# Substitutions in a nanobody directed against FliT

The nanobody covered a mostly helical surface of the flagellar protein FliT from Burkholderiales, where aromatic and aliphatic side chains lay among charged and polar ones, and it reached onto an adjoining loop.

Target sequence: MNANEVLAMYENLAGLTRQMSEAAKAGDWNEFANLNVEAKVEARSAAAGMPALEGAQRLRKIDLLKQLMANDRAIRDVTEPFDGQLDRALQAH

Starting nanobody: QVQLVESGGGLVQAGGSLRLSCAASGSISSFYAVGWYRQAPGKQRELVAAILRGGSTKYADSVKGRFTLSRDNAKNTVYLQMNSLKPEDTAVYYCNVMDLLGYWGQGTQVTVSS

Folding the sequences together gives this model.
Amino acid sequence: MNANEVLAMYENLAGLTRQMSEAAKAGDWNEFANLNVEAKVEARSAAAGMPALEGAQRLRKIDLLKQLMANDRAIRDVTEPFDGQLDRALQAH
Amino acid sequence: QVQLVESGGGLVQAGGSLRLSCAASGSISSFYAVGWYRQAPGKQRELVAAILRGGSTKYADSVKGRFTLSRDNAKNTVYLQMNSLKPEDTAVYYCNVMDLLGYWGQGTQVTVSS
Repeated sequence: MNANEVLAMYENLAGLTRQMSEAAKAGDWNEFANLNVEAKVEARSAAAGMPALEGAQRLRKIDLLKQLMANDRAIRDVTEPFDGQLDRALQAH
Repeated sequence: QVQLVESGGGLVQAGGSLRLSCAASGSISSFYAVGWYRQAPGKQRELVAAILRGGSTKYADSVKGRFTLSRDNAKNTVYLQMNSLKPEDTAVYYCNVMDLLGYWGQGTQVTVSS
């Protein structure tokens, strides 16, 4: 893959994971699973290896990774709300 | 790499029961939920049941009251108890561990004869 293809992949993944977070909030786990399959197919394009990014392209990649992490957090808030995480931590004391 | 192993499928007469298992053979650092999906010939894959990481469960209307999910976190295993099986439950059943990229098993055949 070249640098532009790597960024396009991350842009697509950010979009798909955003839609996954919306599906999770709506309780639509059928749509979530379909989007998740698309995300996995998109990520497989990196199997041939990815170049190191520099300059503005590296900064863009970091921004897209932050978006993925935010989407992950939004999904976790639906599937394991903070109260549930806290209860588990207190039970482990 | 994470691999999912489904088991417990087979041939059963209508009204019978089966228990499906989905075990992760690799390390999973985090996940959102675990779901069971099924696909009959010529149909789209559909969600049967899901258990969220926090323990909340969801069932398709067609299986409510007959199917029960349970989870053994220590074994990284989710079970689907299927009771009062009907011929329309005949399908390949797939386990899906829901993560950002997701993990799917190869499927286990369930056949319900009249």

All structures and binding effects below were computed, and experiments would be needed to confirm them. Residues were numbered sequentially along each chain, without an antibody scheme. Each variant was built from and compared with the running best, initially the starting nanobody.

## 1. Arg53 to His and Asp99 to Tyr

Arg53 in CDR2 formed a salt bridge with target Glu80 but lay near the like-charged target Arg76 and Arg88. In CDR3, the backbone of Asp99 hydrogen-bonded to target Asn36. Owing to the two substitutions, the complex was predicted to weaken, and neither was kept. No reliable binding geometry emerged, so loss of the salt bridge was only a possible cause.

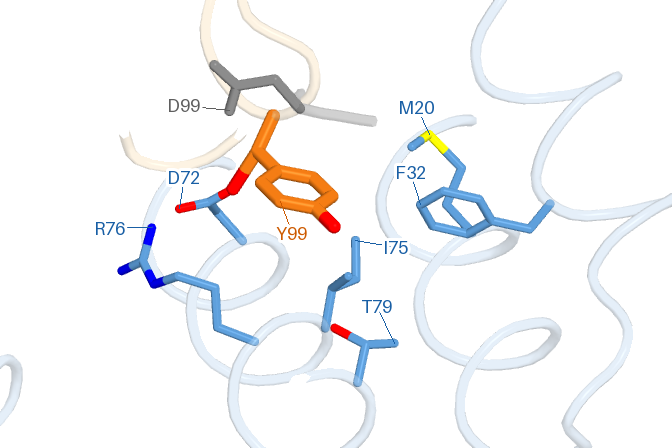
Asp99 to Tyr, with the old side chain in gray, the new one in orange, and target residues including Phe32, Asp72 and Arg76 in blue. Each close-up shows one of several predicted models, with close polar atoms joined by dashes; the text follows the consensus of the predictions, so the two can differ.

## 2. Tyr32 to Phe and Gly54 to Tyr

Tyr32 in CDR1 rested against target Phe32, Asp72, Ile75, Arg76 and Thr79 and hydrogen-bonded to Asp72. Gly54 in CDR2 shared a backbone hydrogen bond with target Thr79. Predicted binding, given these substitutions, dropped sharply, and the variant was set aside. Its placement was uncertain. Phenylalanine lacks a hydroxyl to offer Asp72, but the added bulk at position 54 could also have mattered.

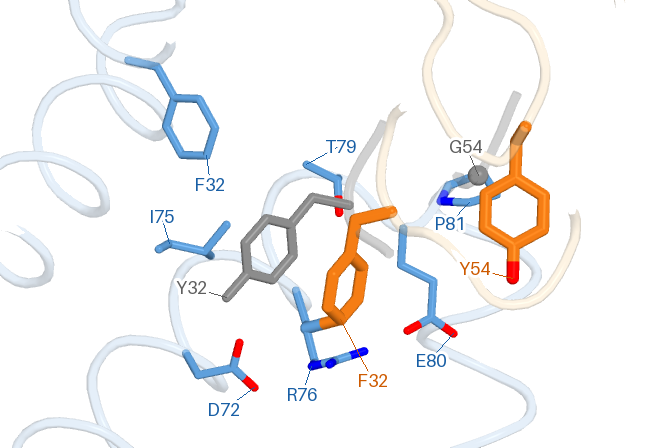
Tyr32 to Phe and Gly54 to Tyr, with target Phe32, Asp72, Thr79 and Pro81.

## 3. Tyr32 to Asp and Leu100 to Pro

Binder Tyr32 occupied the patch around target Phe32 and Asp72, while Leu100 in CDR3 touched target Thr17 and bonded through its backbone to target Asn36. When aspartate and proline were introduced, the modelled complex was much weaker, and both were discarded. The new contacts could not be assigned. Aspartate may have been repelled by Asp72, and proline, which restricts the backbone and has no amide hydrogen, may have distorted CDR3.

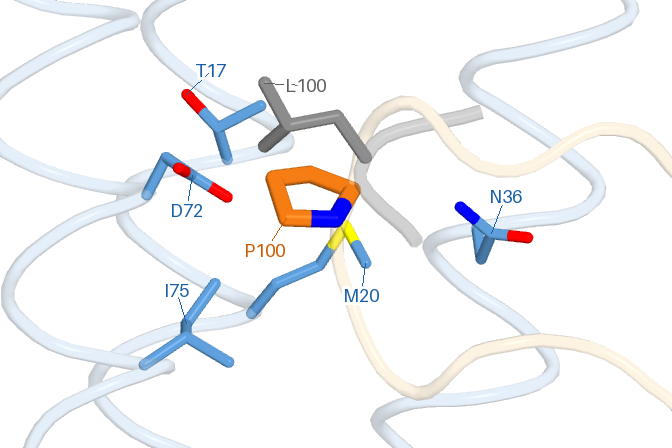
Leu100 to Pro, with target Thr17, Met20 and Asn36.

## 4. Met98 to Val

Met98 in CDR3 lay against the rings of target Trp29 and Phe32. Owing to this substitution alone, the complex was predicted to weaken greatly, so methionine stayed. The variant had no well-defined position on the target. Short, branched valine probably could not reach the surface that flexible methionine had covered.

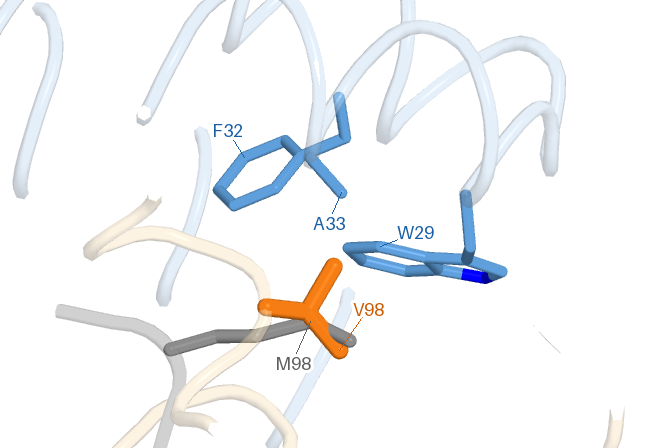
Met98 to Val, laid onto the earlier design's pose, with target Trp29, Phe32 and Ala33.

## 5. Leu52 to Phe and Leu101 to Phe

Leu52 in CDR2 contacted target Trp29 and Thr79, and Leu101 in CDR3 contacted target Ala43. Computed binding, given phenylalanine at both sites, dropped, and the leucines were retained. No dependable contacts were obtained. Either ring may have fitted poorly despite preserving hydrophobic character.

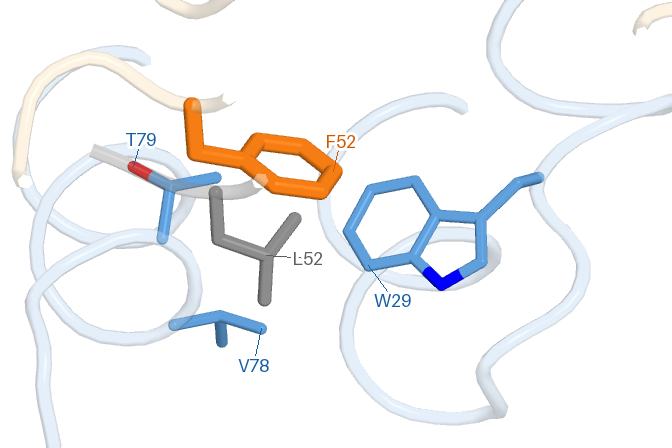
Leu52 to Phe, with target Trp29, Val78 and Thr79.

## 6. Gly54 to Lys

Binder Gly54 engaged the target only through its backbone hydrogen bond with Thr79. When lysine was introduced, the predicted complex was tighter, and this variant became the running best. Lys54 kept that bond, added one to the backbone of target Val78, and lay along target Thr79, Glu80 and Pro81. The long side chain probably covered unused surface, and its positive charge may have suited the exposed carbonyls at the end of the helix.

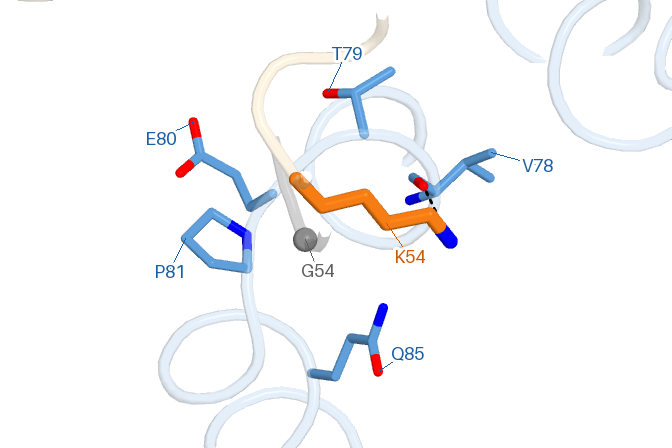
Gly54 to Lys, with target Val78, Thr79, Glu80 and Pro81.

## 7. Phe31 to Leu and Met98 to Phe

Phe31 in CDR1 only grazed target Arg76, whereas binder Met98 now sat against target Phe32 and Ala33. Owing to this pair, the computed complex weakened greatly, and the variant was dropped. Its geometry was unresolved. A rigid ring at position 98 may have fitted badly, although a contribution from position 31 could not be excluded.

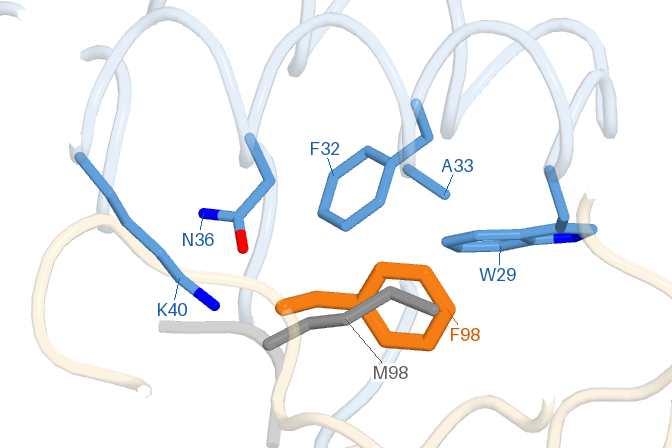
Met98 to Phe, laid onto the earlier design's pose, with target Trp29, Phe32 and Ala33.

## 8. Leu52 to Trp

In the running best, binder Leu52 touched target Trp29. Predicted binding, given tryptophan here, fell steeply, and leucine remained. The variant could not be placed with confidence. Together with variant 5, this suggested that the site had little room for an aromatic ring.

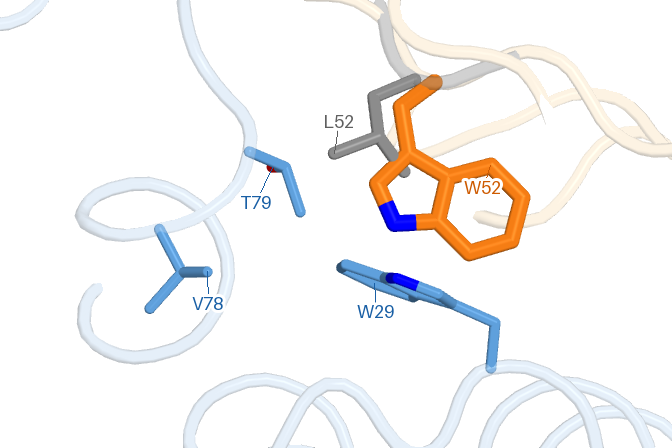
Leu52 to Trp, with target Trp29, Val78 and Thr79.

## 9. Tyr32 to Arg and Asp99 to Ser

Binder Tyr32 held its earlier contacts and now also reached target Met20, while binder Asp99 kept its backbone bond to target Asn36. When arginine and serine were introduced, the modelled complex was weaker, and neither was adopted.

The nanobody shifted, leaving its Arg32 against target Glu80 and near target Arg76, which its Ser99 also touched. New contacts formed, including a bond from the binder Leu100 backbone to target Asp72, but binder Leu52 left target Trp29 and binder Ser30 lost its bond to Arg76. Replacing an aromatic ring with a positive charge near Arg76 may have driven the rearrangement.

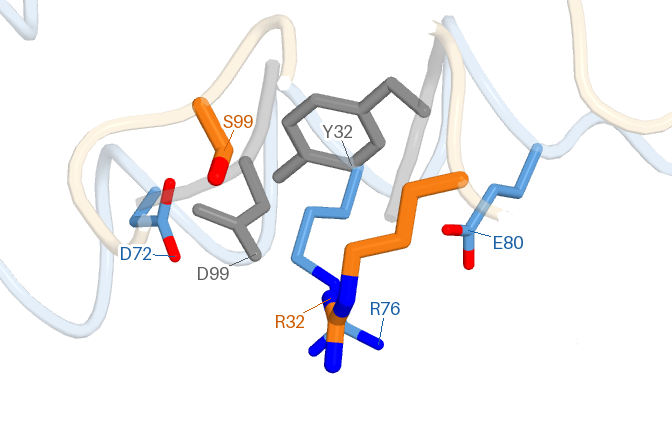
Tyr32 to Arg and Asp99 to Ser, with the old binder laid onto the new pose and target Asp72, Arg76 and Glu80 shown.

## 10. Tyr32 to Trp

Binder Tyr32 combined broad packing with a hydrogen bond to target Asp72. With tryptophan in its place, the complex was predicted to stay about as strong as before, and the running best kept tyrosine. Trp32 still bonded to Asp72 and contacted target Met20, Phe32, Ile75 and Arg76, though no longer Thr79. The site appeared to accept either aromatic hydrogen-bond donor.

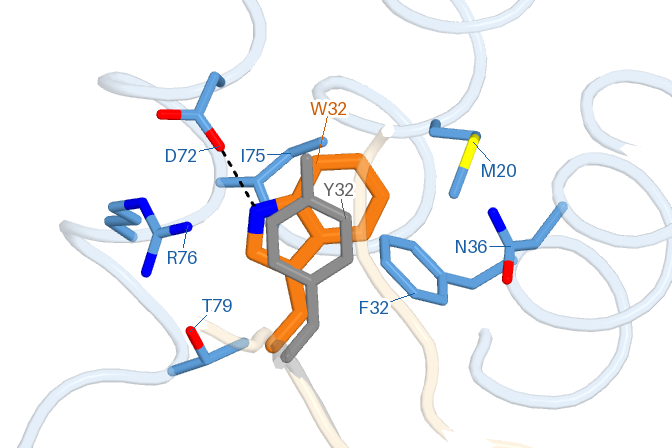
Tyr32 to Trp, with target Met20, Phe32, Asp72, Ile75 and Arg76.

## 11. Lys54 to Gly and Lys58 to Val

Binder Lys54 engaged target Val78 through Pro81, and Lys58, also in CDR2, leaned on target Trp29. Computed binding, given both substitutions, dropped, so both lysines stayed. Val58 still touched Trp29, but Gly54 retained only the backbone bond to target Thr79. Binder Ser30 also lost its bond to target Arg76. Undoing the gain of variant 6 probably explained at least part of the decline.

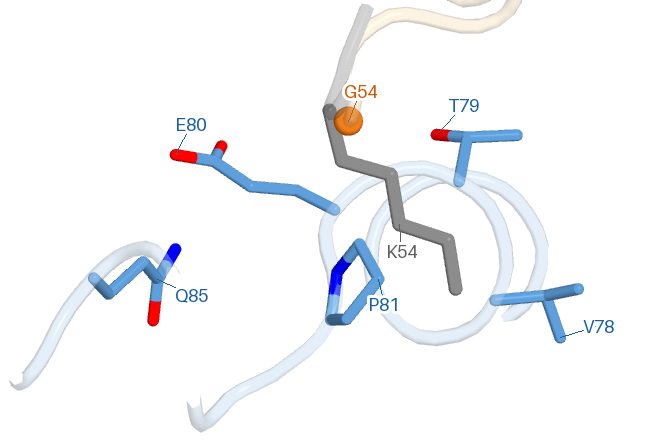
Lys54 to Gly, with target Val78, Thr79, Glu80 and Pro81.

## 12. Lys54 to Arg and Asn96 to Gly

Binder Lys54 reached as far as target Pro81, and Asn96 in CDR3 hydrogen-bonded to target Lys40. When arginine and glycine were introduced, the predicted complex was weaker, and the variant was set aside. Arg54 reproduced the lysine contacts except that with Pro81. Gly96 made no lasting contact, and the backbone of binder Val97 also lost its bond to Lys40. A looser CDR3 was a plausible cause, but neither substitution was tested alone.

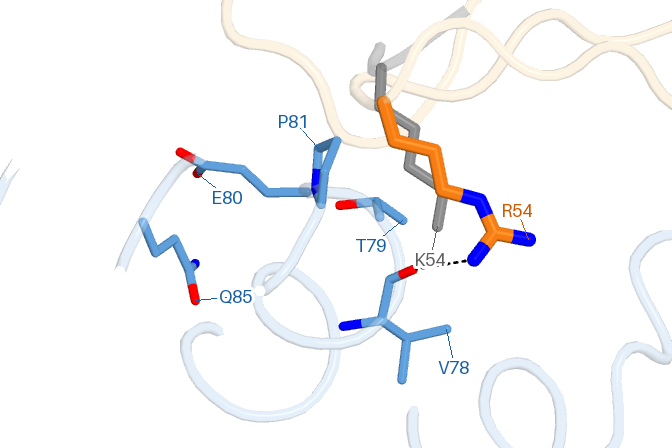
Lys54 to Arg, with target Val78, Thr79, Glu80 and Pro81.

## 13. Lys58 to Phe and Leu100 to Phe

Binder Lys58 rested on target Trp29, while binder Leu100 only brushed target Thr17, Asn36 and Lys40. Owing to the two phenylalanines, the complex was predicted to strengthen, and both entered the running best. Phe58 remained on Trp29, Phe100 settled against target Thr17 and Ala39, and binder Lys54 gained packing with target Val78. Aromatic contact at position 58 and fuller coverage at position 100 could each have contributed.

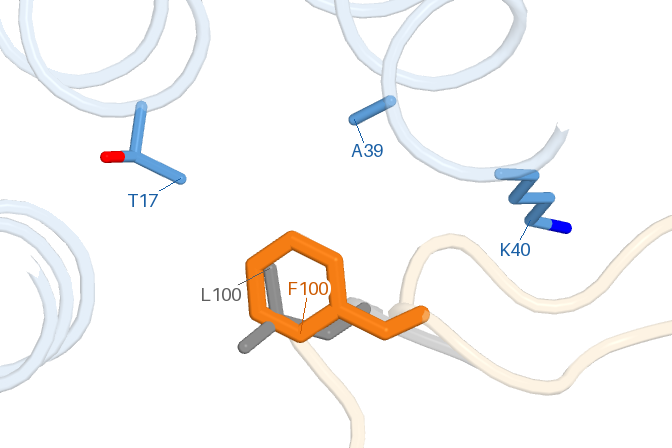
Leu100 to Phe, with target Thr17, Ala39 and Lys40.

## 14. Phe58 to Val

Binder Phe58 lay against target Trp29. Predicted binding, given valine here, dropped sharply, and phenylalanine was retained. Val58 still touched Trp29, and framework Trp104 gained contact with target Val37, so the contacts alone did not explain the loss. A broad ring probably covered the target tryptophan better than a small branched side chain.

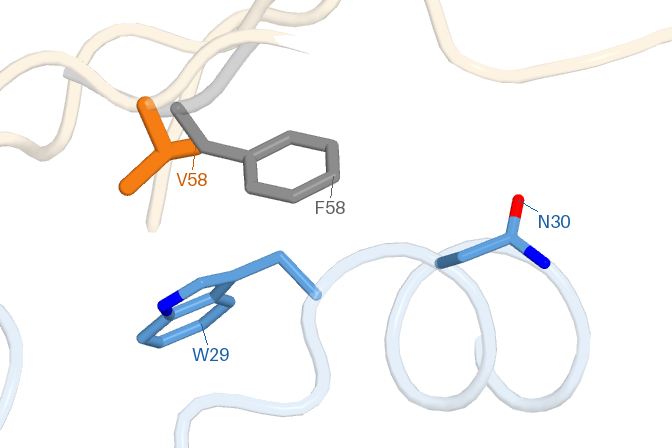
Phe58 to Val, with target Trp29 and Asn30.

## 15. Arg53 to Ser and Asp99 to Trp

Binder Arg53 formed its salt bridge with target Glu80, and the backbone of binder Asp99 bonded to target Asn36. When serine and tryptophan were introduced, the computed complex was much weaker, and both were discarded. No trustworthy arrangement was found. As in variant 1, removal of the arginine coincided with a bulky ring at position 99, and either could have been responsible.

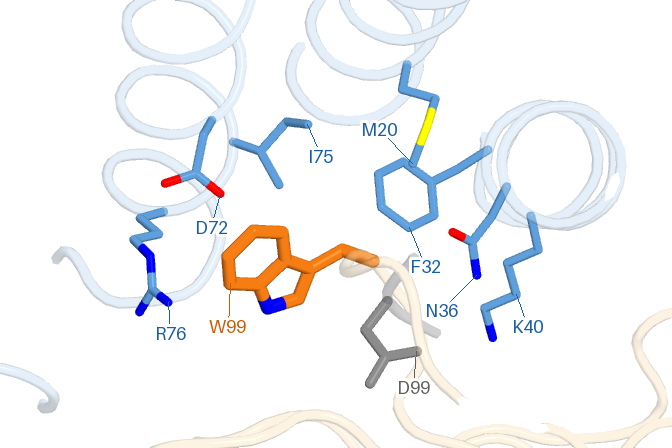
Asp99 to Trp, with target Phe32, Asn36, Lys40 and Asp72.

## 16. Phe100 to Tyr and Leu101 to Ser

Binder Phe100 contacted target Thr17 and Ala39, whereas binder Leu101 no longer touched the target consistently. Owing to these substitutions, the modelled complex strengthened, and the variant became the running best. Tyr100 kept the earlier contacts and extended to target Met20, while Ser101 had no steady partner. The longer reach of tyrosine may have helped, as may a polar residue in place of an idle hydrophobic one.

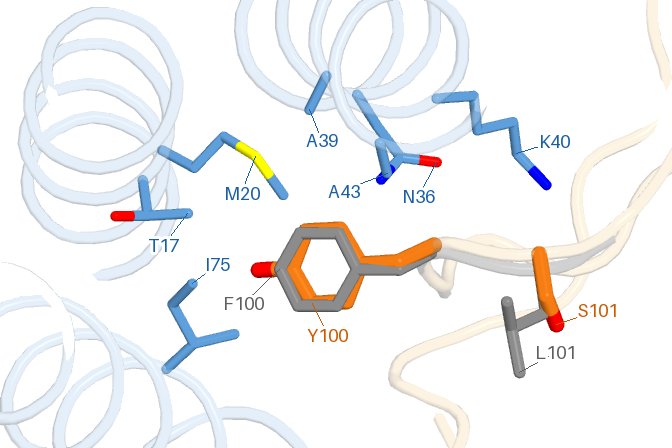
Phe100 to Tyr and Leu101 to Ser, with target Thr17, Met20, Ala39 and Ala43.

## 17. Met98 to Gln

Binder Met98 still sat against target Phe32 and Ala33. Expected binding, given glutamine here, fell steeply, and methionine stayed. The new contacts were uncertain. Because glutamine is similar in length, its polar amide was probably a poor match for this nonpolar patch.

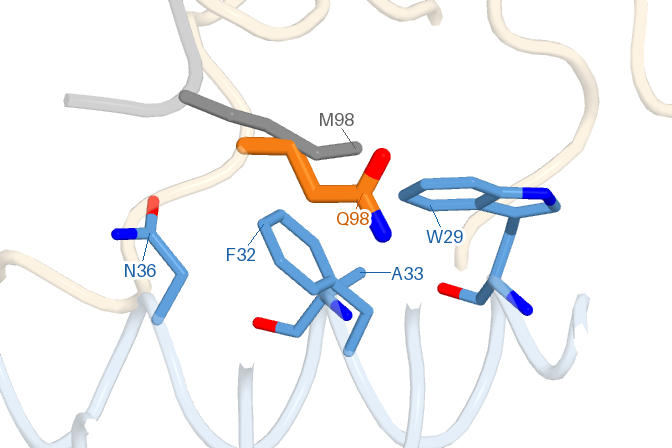
Met98 to Gln, laid onto the earlier design's pose, with target Trp29, Phe32, Ala33 and Asn36.

## 18. Ser30 to Asp

Ser30 in CDR1 made only marginal contact with target Arg76. When aspartate was introduced, the predicted complex was essentially no different in strength, and serine was kept. Asp30 lay against Arg76 but also approached target Glu80, so attraction and repulsion may have cancelled.

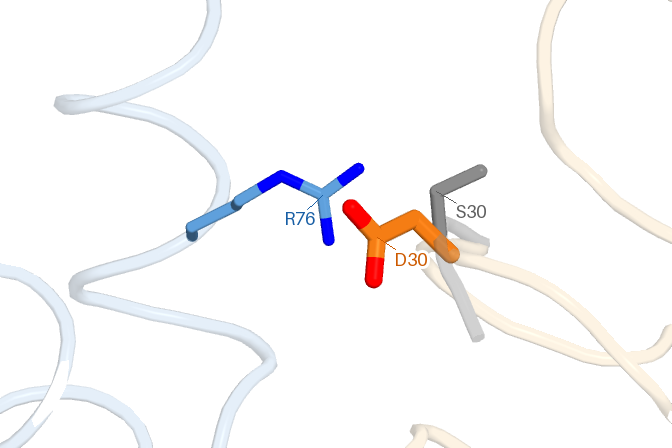
Ser30 to Asp, with target Arg76.

## 19. Asp99 to Asn and Tyr100 to His

Binder Asp99 now formed a salt bridge with target Lys40 alongside its backbone bond to target Asn36, and binder Tyr100 covered target Thr17, Met20 and Ala39. Owing to the two substitutions, the complex was predicted to weaken greatly, and the running best stood. The variant could not be positioned reliably. Loss of the negative charge, the smaller and more polar histidine ring, or both may have been the cause.

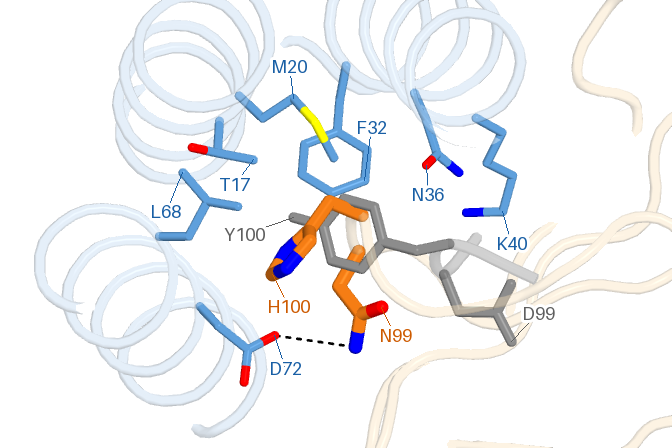
Asp99 to Asn and Tyr100 to His, with target Thr17, Met20, Asn36 and Lys40.

## Final design and target preferences

Variant 16 was the best overall and was predicted to bind far better than the start, with a confidently modelled interface. Its net substitutions were Gly54 to Lys, Lys58 to Phe, Leu100 to Tyr and Leu101 to Ser.

Final sequence: QVQLVESGGGLVQAGGSLRLSCAASGSISSFYAVGWYRQAPGKQRELVAAILRKGSTFYADSVKGRFTLSRDNAKNTVYLQMNSLKPEDTAVYYCNVMDYSGYWGQGTQVTVSS

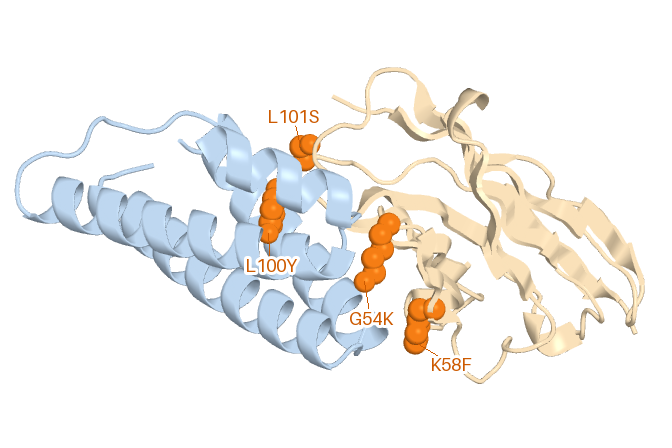
The whole final complex, with the target in pale blue, the binder in pale orange and the side chains that differ from the start as orange spheres.

The predictions favored closely fitted hydrophobic contact across the target helices. Binder position 32 suited an aromatic hydrogen-bond donor, tyrosine or tryptophan, against target Phe32 and Asp72, and position 98 suited flexible, nonpolar methionine against target Phe32 and Ala33. Target Trp29 was best covered by binder Leu52 and Phe58. Binder Tyr100, favored together with Ser101, covered target Thr17, Met20 and Ala39.

Among the polar contacts, the predictions favored binder Lys54 along target Val78 to Pro81. They also supported keeping binder Asn96 and Asp99 opposite target Lys40, and binder Arg53 beside target Thr79, although these residues were changed only in pairs.

The clearest substitutions to avoid, each sharply lowering predicted binding on its own, were valine or glutamine at binder position 98, tryptophan at 52 and valine at 58. Charged residues at 32, bulky rings at 98 or 99, and proline or histidine at 100 were also disfavored, but only on the evidence of paired substitutions.